# Fitting a minibinder to a Thermococcus adenylate cyclase

The binder covers a surface of Thermococcus adenylate cyclase built mostly from β-strands, where small hydrophobic patches lie among glutamates and lysines. It is a helical minibinder of 91 residues.

Target sequence: MEIEVKFRVNFENIRRKIEDLGAKFVGEEIQEDLYFALPSKQLLRIRKIVNLDEVILGYKQIKDERNEEFDEIEVKVEDFEKMRVILKRLGFTEDVWVRKHRFVYKLGDITFELNKVEGLGDFLDIEVIAEDVQEAKKKIWEVAHMLGLREEDVEPRLYQEMLKEPLKHVRKE

Starting binder sequence: MSSESLEELLREIEEIARRHARKSIRRFRLAIRTFLVEAEEGDEEGAERAIESELRSLSAEERKELIRLLYAYYRKSPEAFRRRFGYGARR

The binder's second helix makes most of the contacts. Its Ile25 rests on target Ile56 and Val75, its Arg26, Arg29 and Arg33 pair with target glutamates, and its Glu38 and Glu41 pair with target Lys24. All structures and effects on binding here are computed estimates, presumably reasonable but not measured.

Each trial makes substitutions in the parent sequence, the best binder so far, and is compared with it.

## The second helix and its neighbors

Q: In trial 1, are Arg27→Phe and Arg90→Asp likely to harm binding?

A: Yes, likely harmful. In the parent, Arg27 lies against target Ile129, and Arg90, in the tail, against target Glu28. Losing positive charge near an acidic surface may be costly, but the variant cannot be placed reliably, so its contacts are unknown.

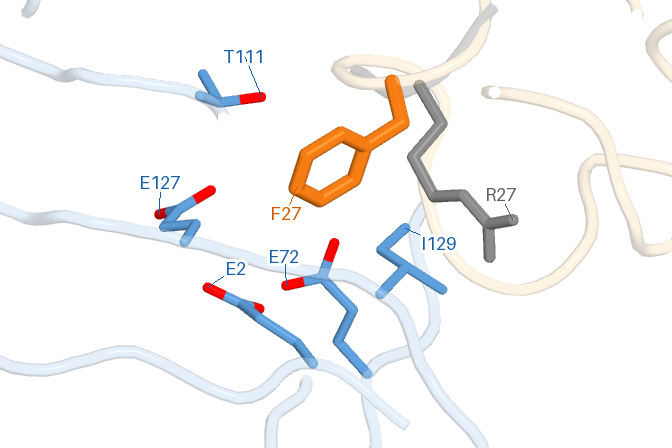
Arg27→Phe, with the old side chain gray, the new one orange, and target residues including Glu127 and Ile129 blue. Here and below, any dashes link polar atoms that lie close in one sampled model; a bond that most other predictions lack is treated as absent in the text.

Q: Up, down, or flat: binding after Arg29→Ala and Val37→Leu in trial 2?

A: Predicted to go far down. Binder Arg29 forms salt bridges with target Glu29 and Glu54, while Val37 sits on target Lys24 and Val26. No dependable bound structure emerges for the variant. Alanine cannot make those bridges, though the bulkier leucine could share the blame.

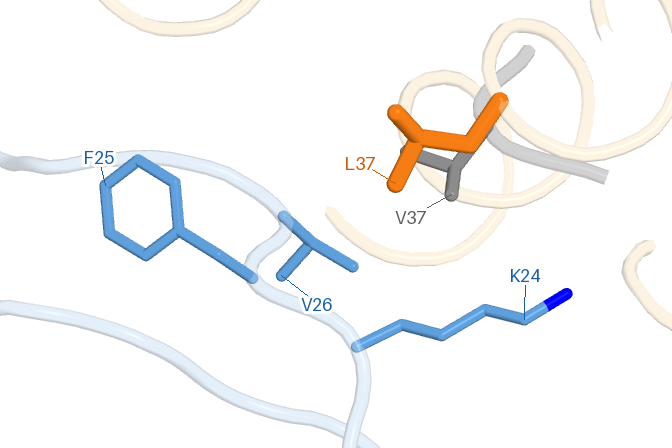
Val37→Leu beside target Lys24, Phe25 and Val26.

Q: What's the binding verdict on trial 3, Arg33→Asn with Thr34→Asp?

A: Unfavorable: much weaker predicted binding. Binder Arg33 covers target Val26 and pairs with target Glu29, whereas Thr34 only grazes the surface. The variant's placement is uncertain. Asparagine and aspartate are both poor helix formers, so together they may unsettle the helix.

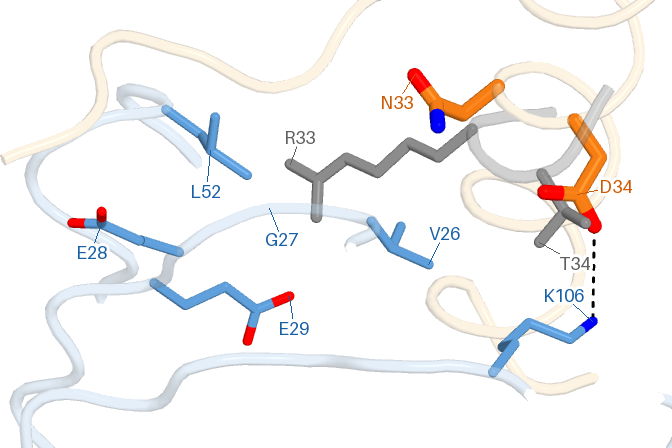
Arg33→Asn and Thr34→Asp near target Val26, Glu29 and Lys106.

Q: Is Leu30→Phe, in trial 4, likely to hurt binding?

A: Yes, likely very harmful. Binder Leu30 nestles against target Lys106 and Thr111, and with phenylalanine no convincing complex is found. This substitution acts alone, suggesting that a rigid aromatic ring does not fit between helix and strands.

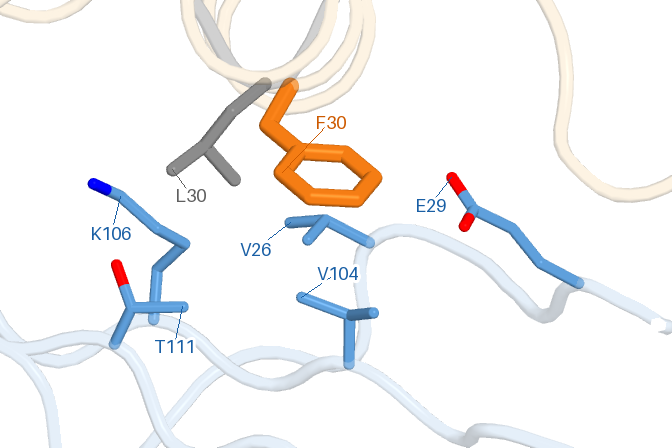
Leu30→Phe among target Val104, Lys106 and Thr111.

Q: Does trial 5, Val37→Tyr with Tyr87→Ile, send binding up, down, or leave it flat?

A: Sharply down, by prediction. The parent's Val37 meets target Lys24 and Val26, and its Tyr87 lies over target Gly27. Tyrosine may be too large at position 37, but without a trustworthy new structure the two effects cannot be untangled.

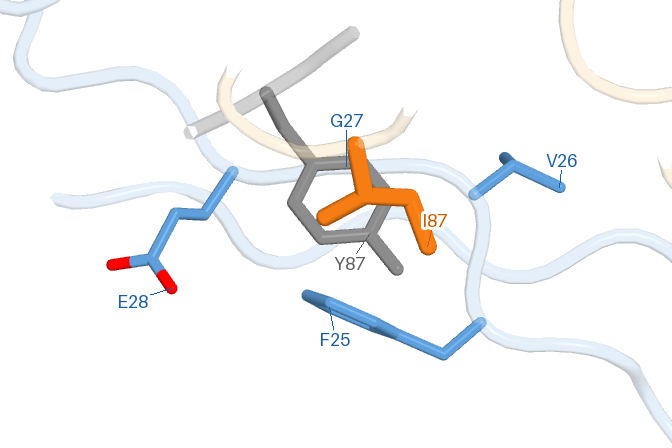
Tyr87→Ile by the target stretch from Phe25 to Glu28.

Q: What's the verdict on Ala21→Val and Arg27→Gln in trial 6?

A: Unfavorable: weaker modelled binding. Binder position 21 skims target Glu74 either way, and Gln27 keeps arginine's contact with target Ile129. These contacts do not explain the loss, although, as in trial 1, position 27 gives up a positive charge.

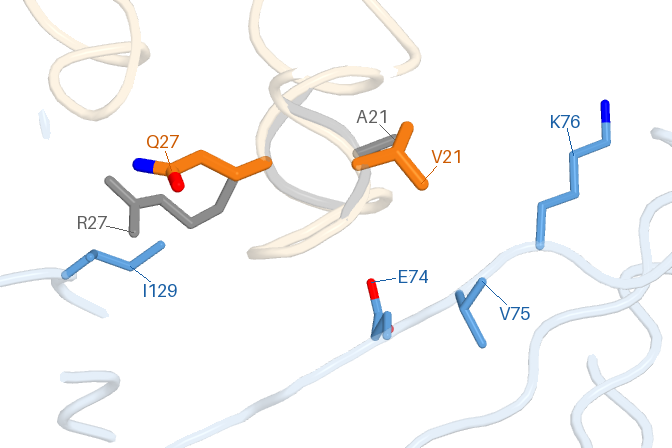
Arg27→Gln and Ala21→Val with target Glu74, Val75, Lys76 and Ile129.

Q: Are Arg22→Leu and Glu38→Asp likely to be harmful in trial 7?

A: No, likely neutral. Binder position 22 stays on the fringe, near target Ile73 and Glu74. The shorter Asp38 loses glutamate's packing against target Lys24 but keeps the salt bridge, which may be what matters. The starting design remains the parent sequence.

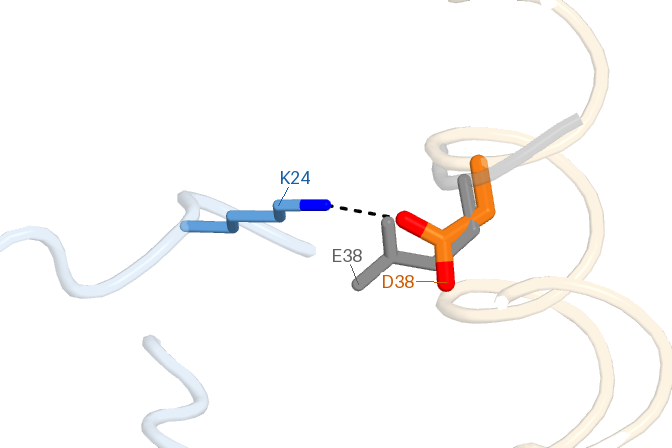
Glu38→Asp opposite target Lys24.

## The tail and the middle of the interface

Q: Up, down, or flat: binding after Ala89→Ile in trial 8?

A: Up, in the prediction. Binder Ala89 has no lasting contact, whereas Ile89 reaches target Phe25 and Val26. Nearby, binder Gly88 gains a backbone hydrogen bond with target Glu28, and binder Tyr87 leaves target Gly27 to hydrogen-bond with the backbone of target Asn51. The larger hydrophobic side chain probably anchors the tail. Ile89 joins the parent sequence.

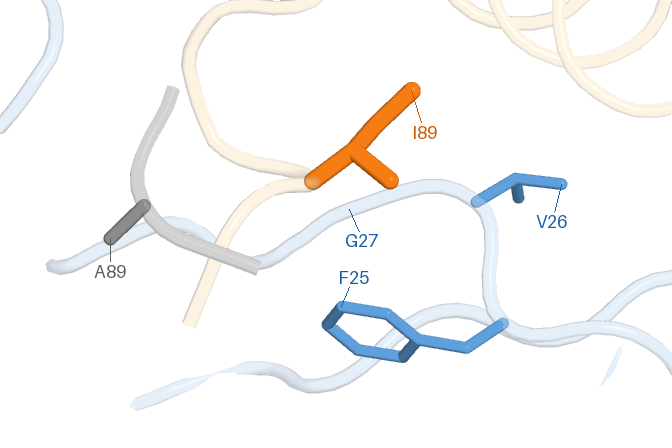
Ala89→Ile at target Phe25, Val26 and Gly27, with the old binder overlaid on the new pose.

Q: What's the binding verdict on Arg29→Leu and Arg33→Val in trial 9?

A: Unfavorable: far weaker computed binding. The binder's arginines both pair with target Glu29, and Arg29 also with target Glu54. Neither replacement keeps a stable contact, and the binder sits differently. Those charges may help set its position in a way hydrocarbon side chains cannot.

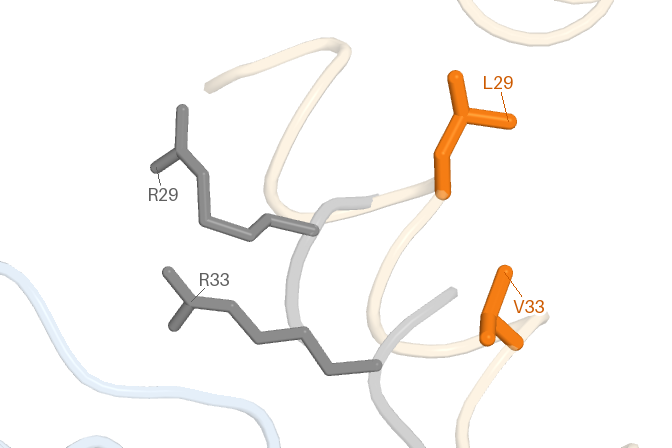
Arg29→Leu and Arg33→Val, with the old binder overlaid on the new pose and no target residue near enough to draw.

Q: Is trial 10, Thr34→Glu with Arg49→Val, likely to harm binding?

A: Yes, likely harmful. Binder Glu34 keeps threonine's contact with target Lys106, without forming a salt bridge, and adds target Val26. Position 49 has no persistent contact either way. Elsewhere, binder Leu30 slides from target Lys106 and Thr111 to Val104, binder Val37 loses target Val26, and binder Arg84 nears the like-charged target Lys76. An unpaired acid beside a hydrophobic patch may contribute to the loss.

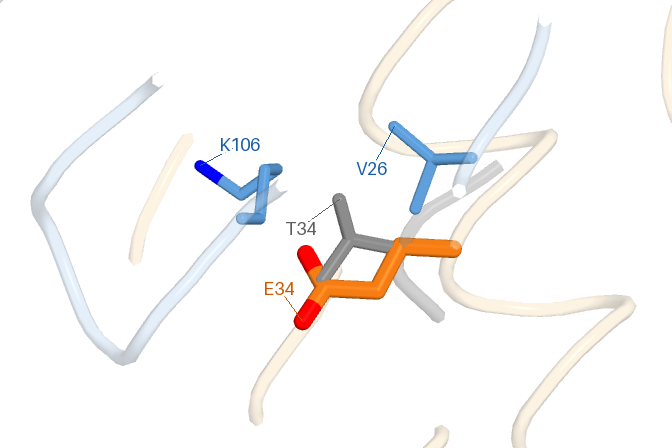
Thr34→Glu with target Val26 and Lys106.

Q: Is binding up, down, or flat after trial 11, Leu30→Ile with Tyr87→Lys?

A: Expected to go up. Binder Ile30 keeps target Lys106 and trades target Thr111 for Val104. Binder Lys87 still touches target Leu52 but lacks tyrosine's hydrogen bond to target Asn51. The gain comes even though binder Arg33 loses its salt bridge and binder Val37 leaves target Val26. Compact isoleucine may fit where phenylalanine does not, or lysine may suit the acidic surroundings. Both substitutions are carried forward.

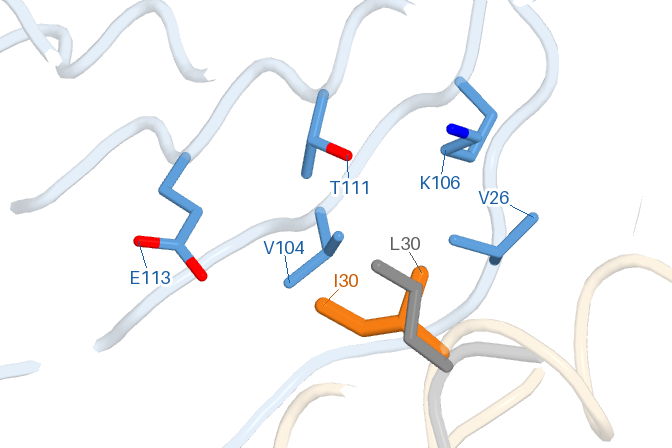
Leu30→Ile amid target Val26, Val104, Lys106 and Thr111.

## The binder's arginines and the target's acidic strands

Q: What's the verdict on trial 12, Arg22→Ile with Arg33→Ala?

A: Indifferent: no real change is predicted. Binder Ile22 gives up only a faint contact with target Ile73 and Glu74, and Ala33 still rests on target Val26. Arg33 already lacks its salt bridge in this parent, which may be why it can be spared. Neither substitution is kept.

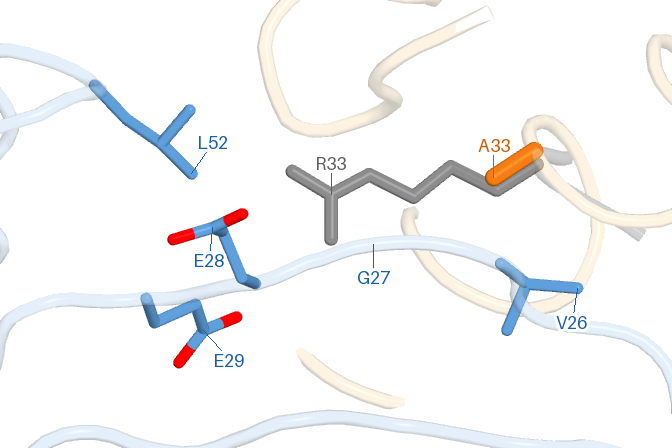
Arg33→Ala near target Val26, Glu29 and Leu52.

Q: Are Arg26→Asp and Arg33→Val likely to damage binding in trial 13?

A: Yes, likely severely. Binder Arg26 forms salt bridges with target Glu72, Glu113 and Glu127, plus a backbone hydrogen bond to target Glu74. Asp26 loses them all and brings negative charge near target Glu29 and Glu74. Binder Val33 retains target Val26, so the charge reversal is the likelier cause.

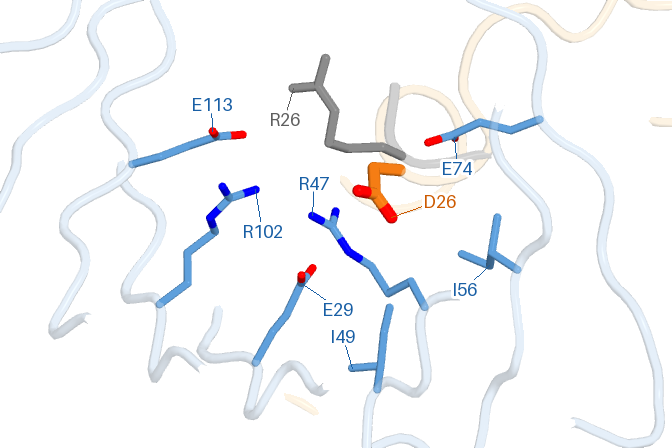
Arg26→Asp with target Glu29, Glu74, Arg102 and Glu113.

Q: Up, down, or flat: binding after Arg26→Ala and Arg49→Lys in trial 14?

A: Down, as modelled. Binder Ala26 preserves the backbone bond to target Glu74 but none of the salt bridges, while Lys49 loses a glancing contact with target Asp109. The drop is smaller than in trial 13, consistent with lost attraction costing less than outright repulsion, though the accompanying substitutions differ.

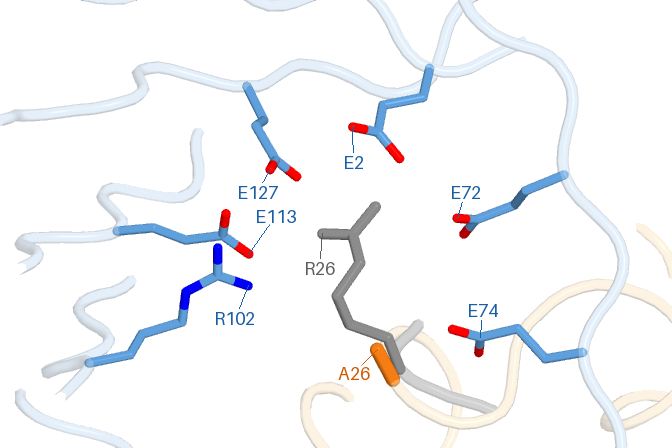
Arg26→Ala facing target Glu2, Glu72, Glu113 and Glu127.

Q: What's the binding verdict on Arg33→Ile and Asp43→Glu in trial 15?

A: Unfavorable: weaker expected binding. Binder position 33 stays on target Val26, and loop position 43 still just brushes target Lys24, so the contacts offer little explanation. Perhaps β-branched isoleucine suits this turn of helix less well than arginine or alanine does.

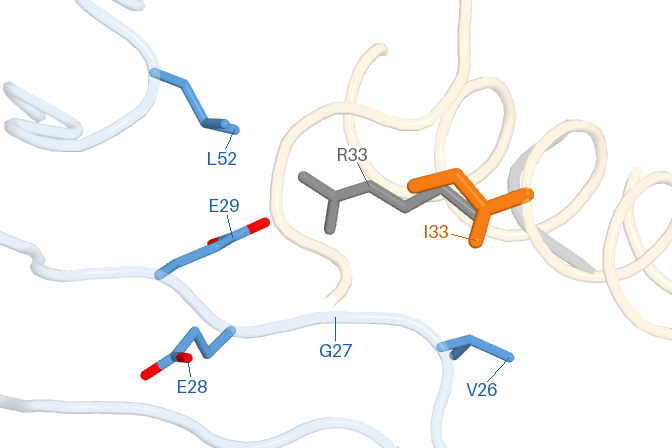
Arg33→Ile beside target Val26, Glu29 and Leu52.

## Around the target's lysines

Q: Is trial 16, Arg22→Gly with Glu54→Asp, likely to be harmful?

A: No, likely beneficial. Binder position 22 remains marginal to target Ile73 and Glu74. In the binder's third helix, Asp54 keeps the salt bridge to target Lys106, and neighboring Ser53 now meets target Asp109. The shorter acid may draw that helix closer, although neither substitution is tested alone. Both enter the parent sequence.

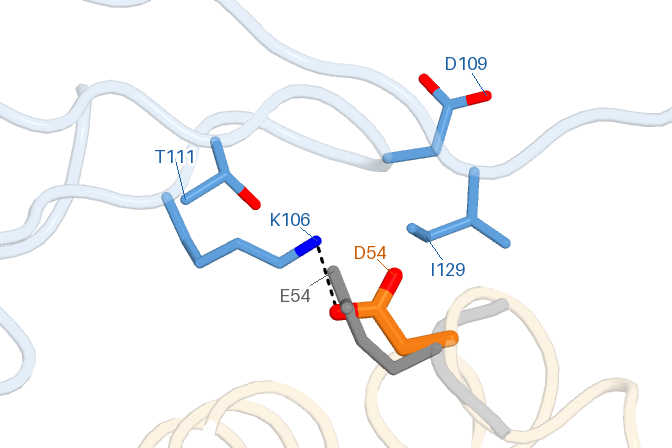
Binder Glu54→Asp near target Lys106, Asp109 and Thr111.

Q: Does binding go up, down, or stay flat with Val37→Asp in trial 17?

A: Far down, by prediction. Binder Val37 presses against target Lys24, and Asp37 forms a salt bridge with it instead. The new ion pair probably cannot repay the lost nonpolar contact and the cost of another acid near binder Glu38 and Glu41. The parent sequence stands.

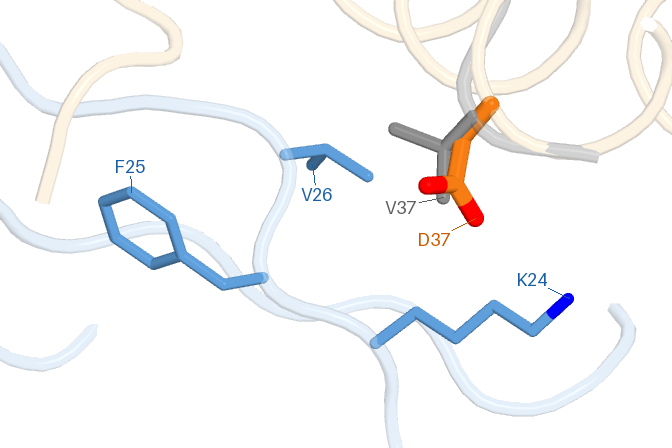
Val37→Asp beside target Lys24, Phe25 and Val26.

## The whole interface

The best design comes from trial 16 and carries Arg22→Gly, Leu30→Ile, Glu54→Asp, Tyr87→Lys and Ala89→Ile. It is predicted to bind far better than the start, with a confidently modelled interface.

Final binder sequence: MSSESLEELLREIEEIARRHAGKSIRRFRIAIRTFLVEAEEGDEEGAERAIESDLRSLSAEERKELIRLLYAYYRKSPEAFRRRFGKGIRR

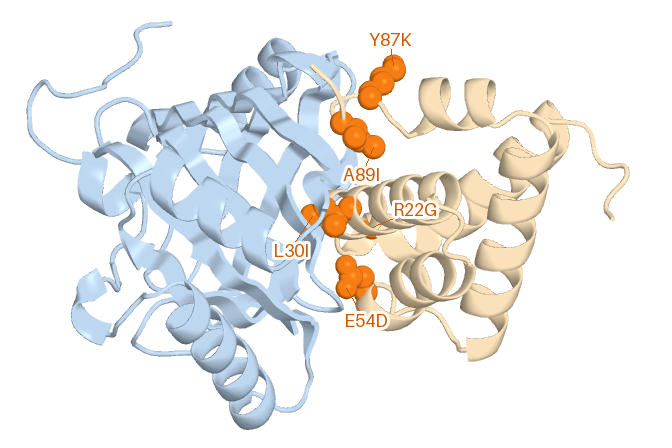
The final complex, with the target pale blue, the binder pale orange, and side chains that differ from the start as orange spheres.

The predictions favor a second helix that begins with positive charge. Binder Arg26 engages target Glu2, Glu72, Glu113 and Glu127, Arg27 pairs with target Glu127, and Arg29 with target Glu29 and Glu54. Binder Ile25, never varied, adds hydrophobic packing beside them.

Farther along, they favor compact hydrophobic side chains, Ile30 on target Val104 and Val37 on target Lys24, along with Ile89 in the tail on target Val26. Acids at binder positions 38, 41 and 54 complement the target's lysines. Binder position 22 appears permissive, and position 33 accepts alanine once its salt bridge is gone.

They argue against stripping the arginines from binder positions 26, 27 and 29, above all reversing the charge at 26, although each such change comes paired with another. Acids at position 34 are suspect, with the same caveat. The clearest things to avoid are phenylalanine at 30 and aspartate at 37, each enough alone to weaken predicted binding greatly, the latter despite its new salt bridge.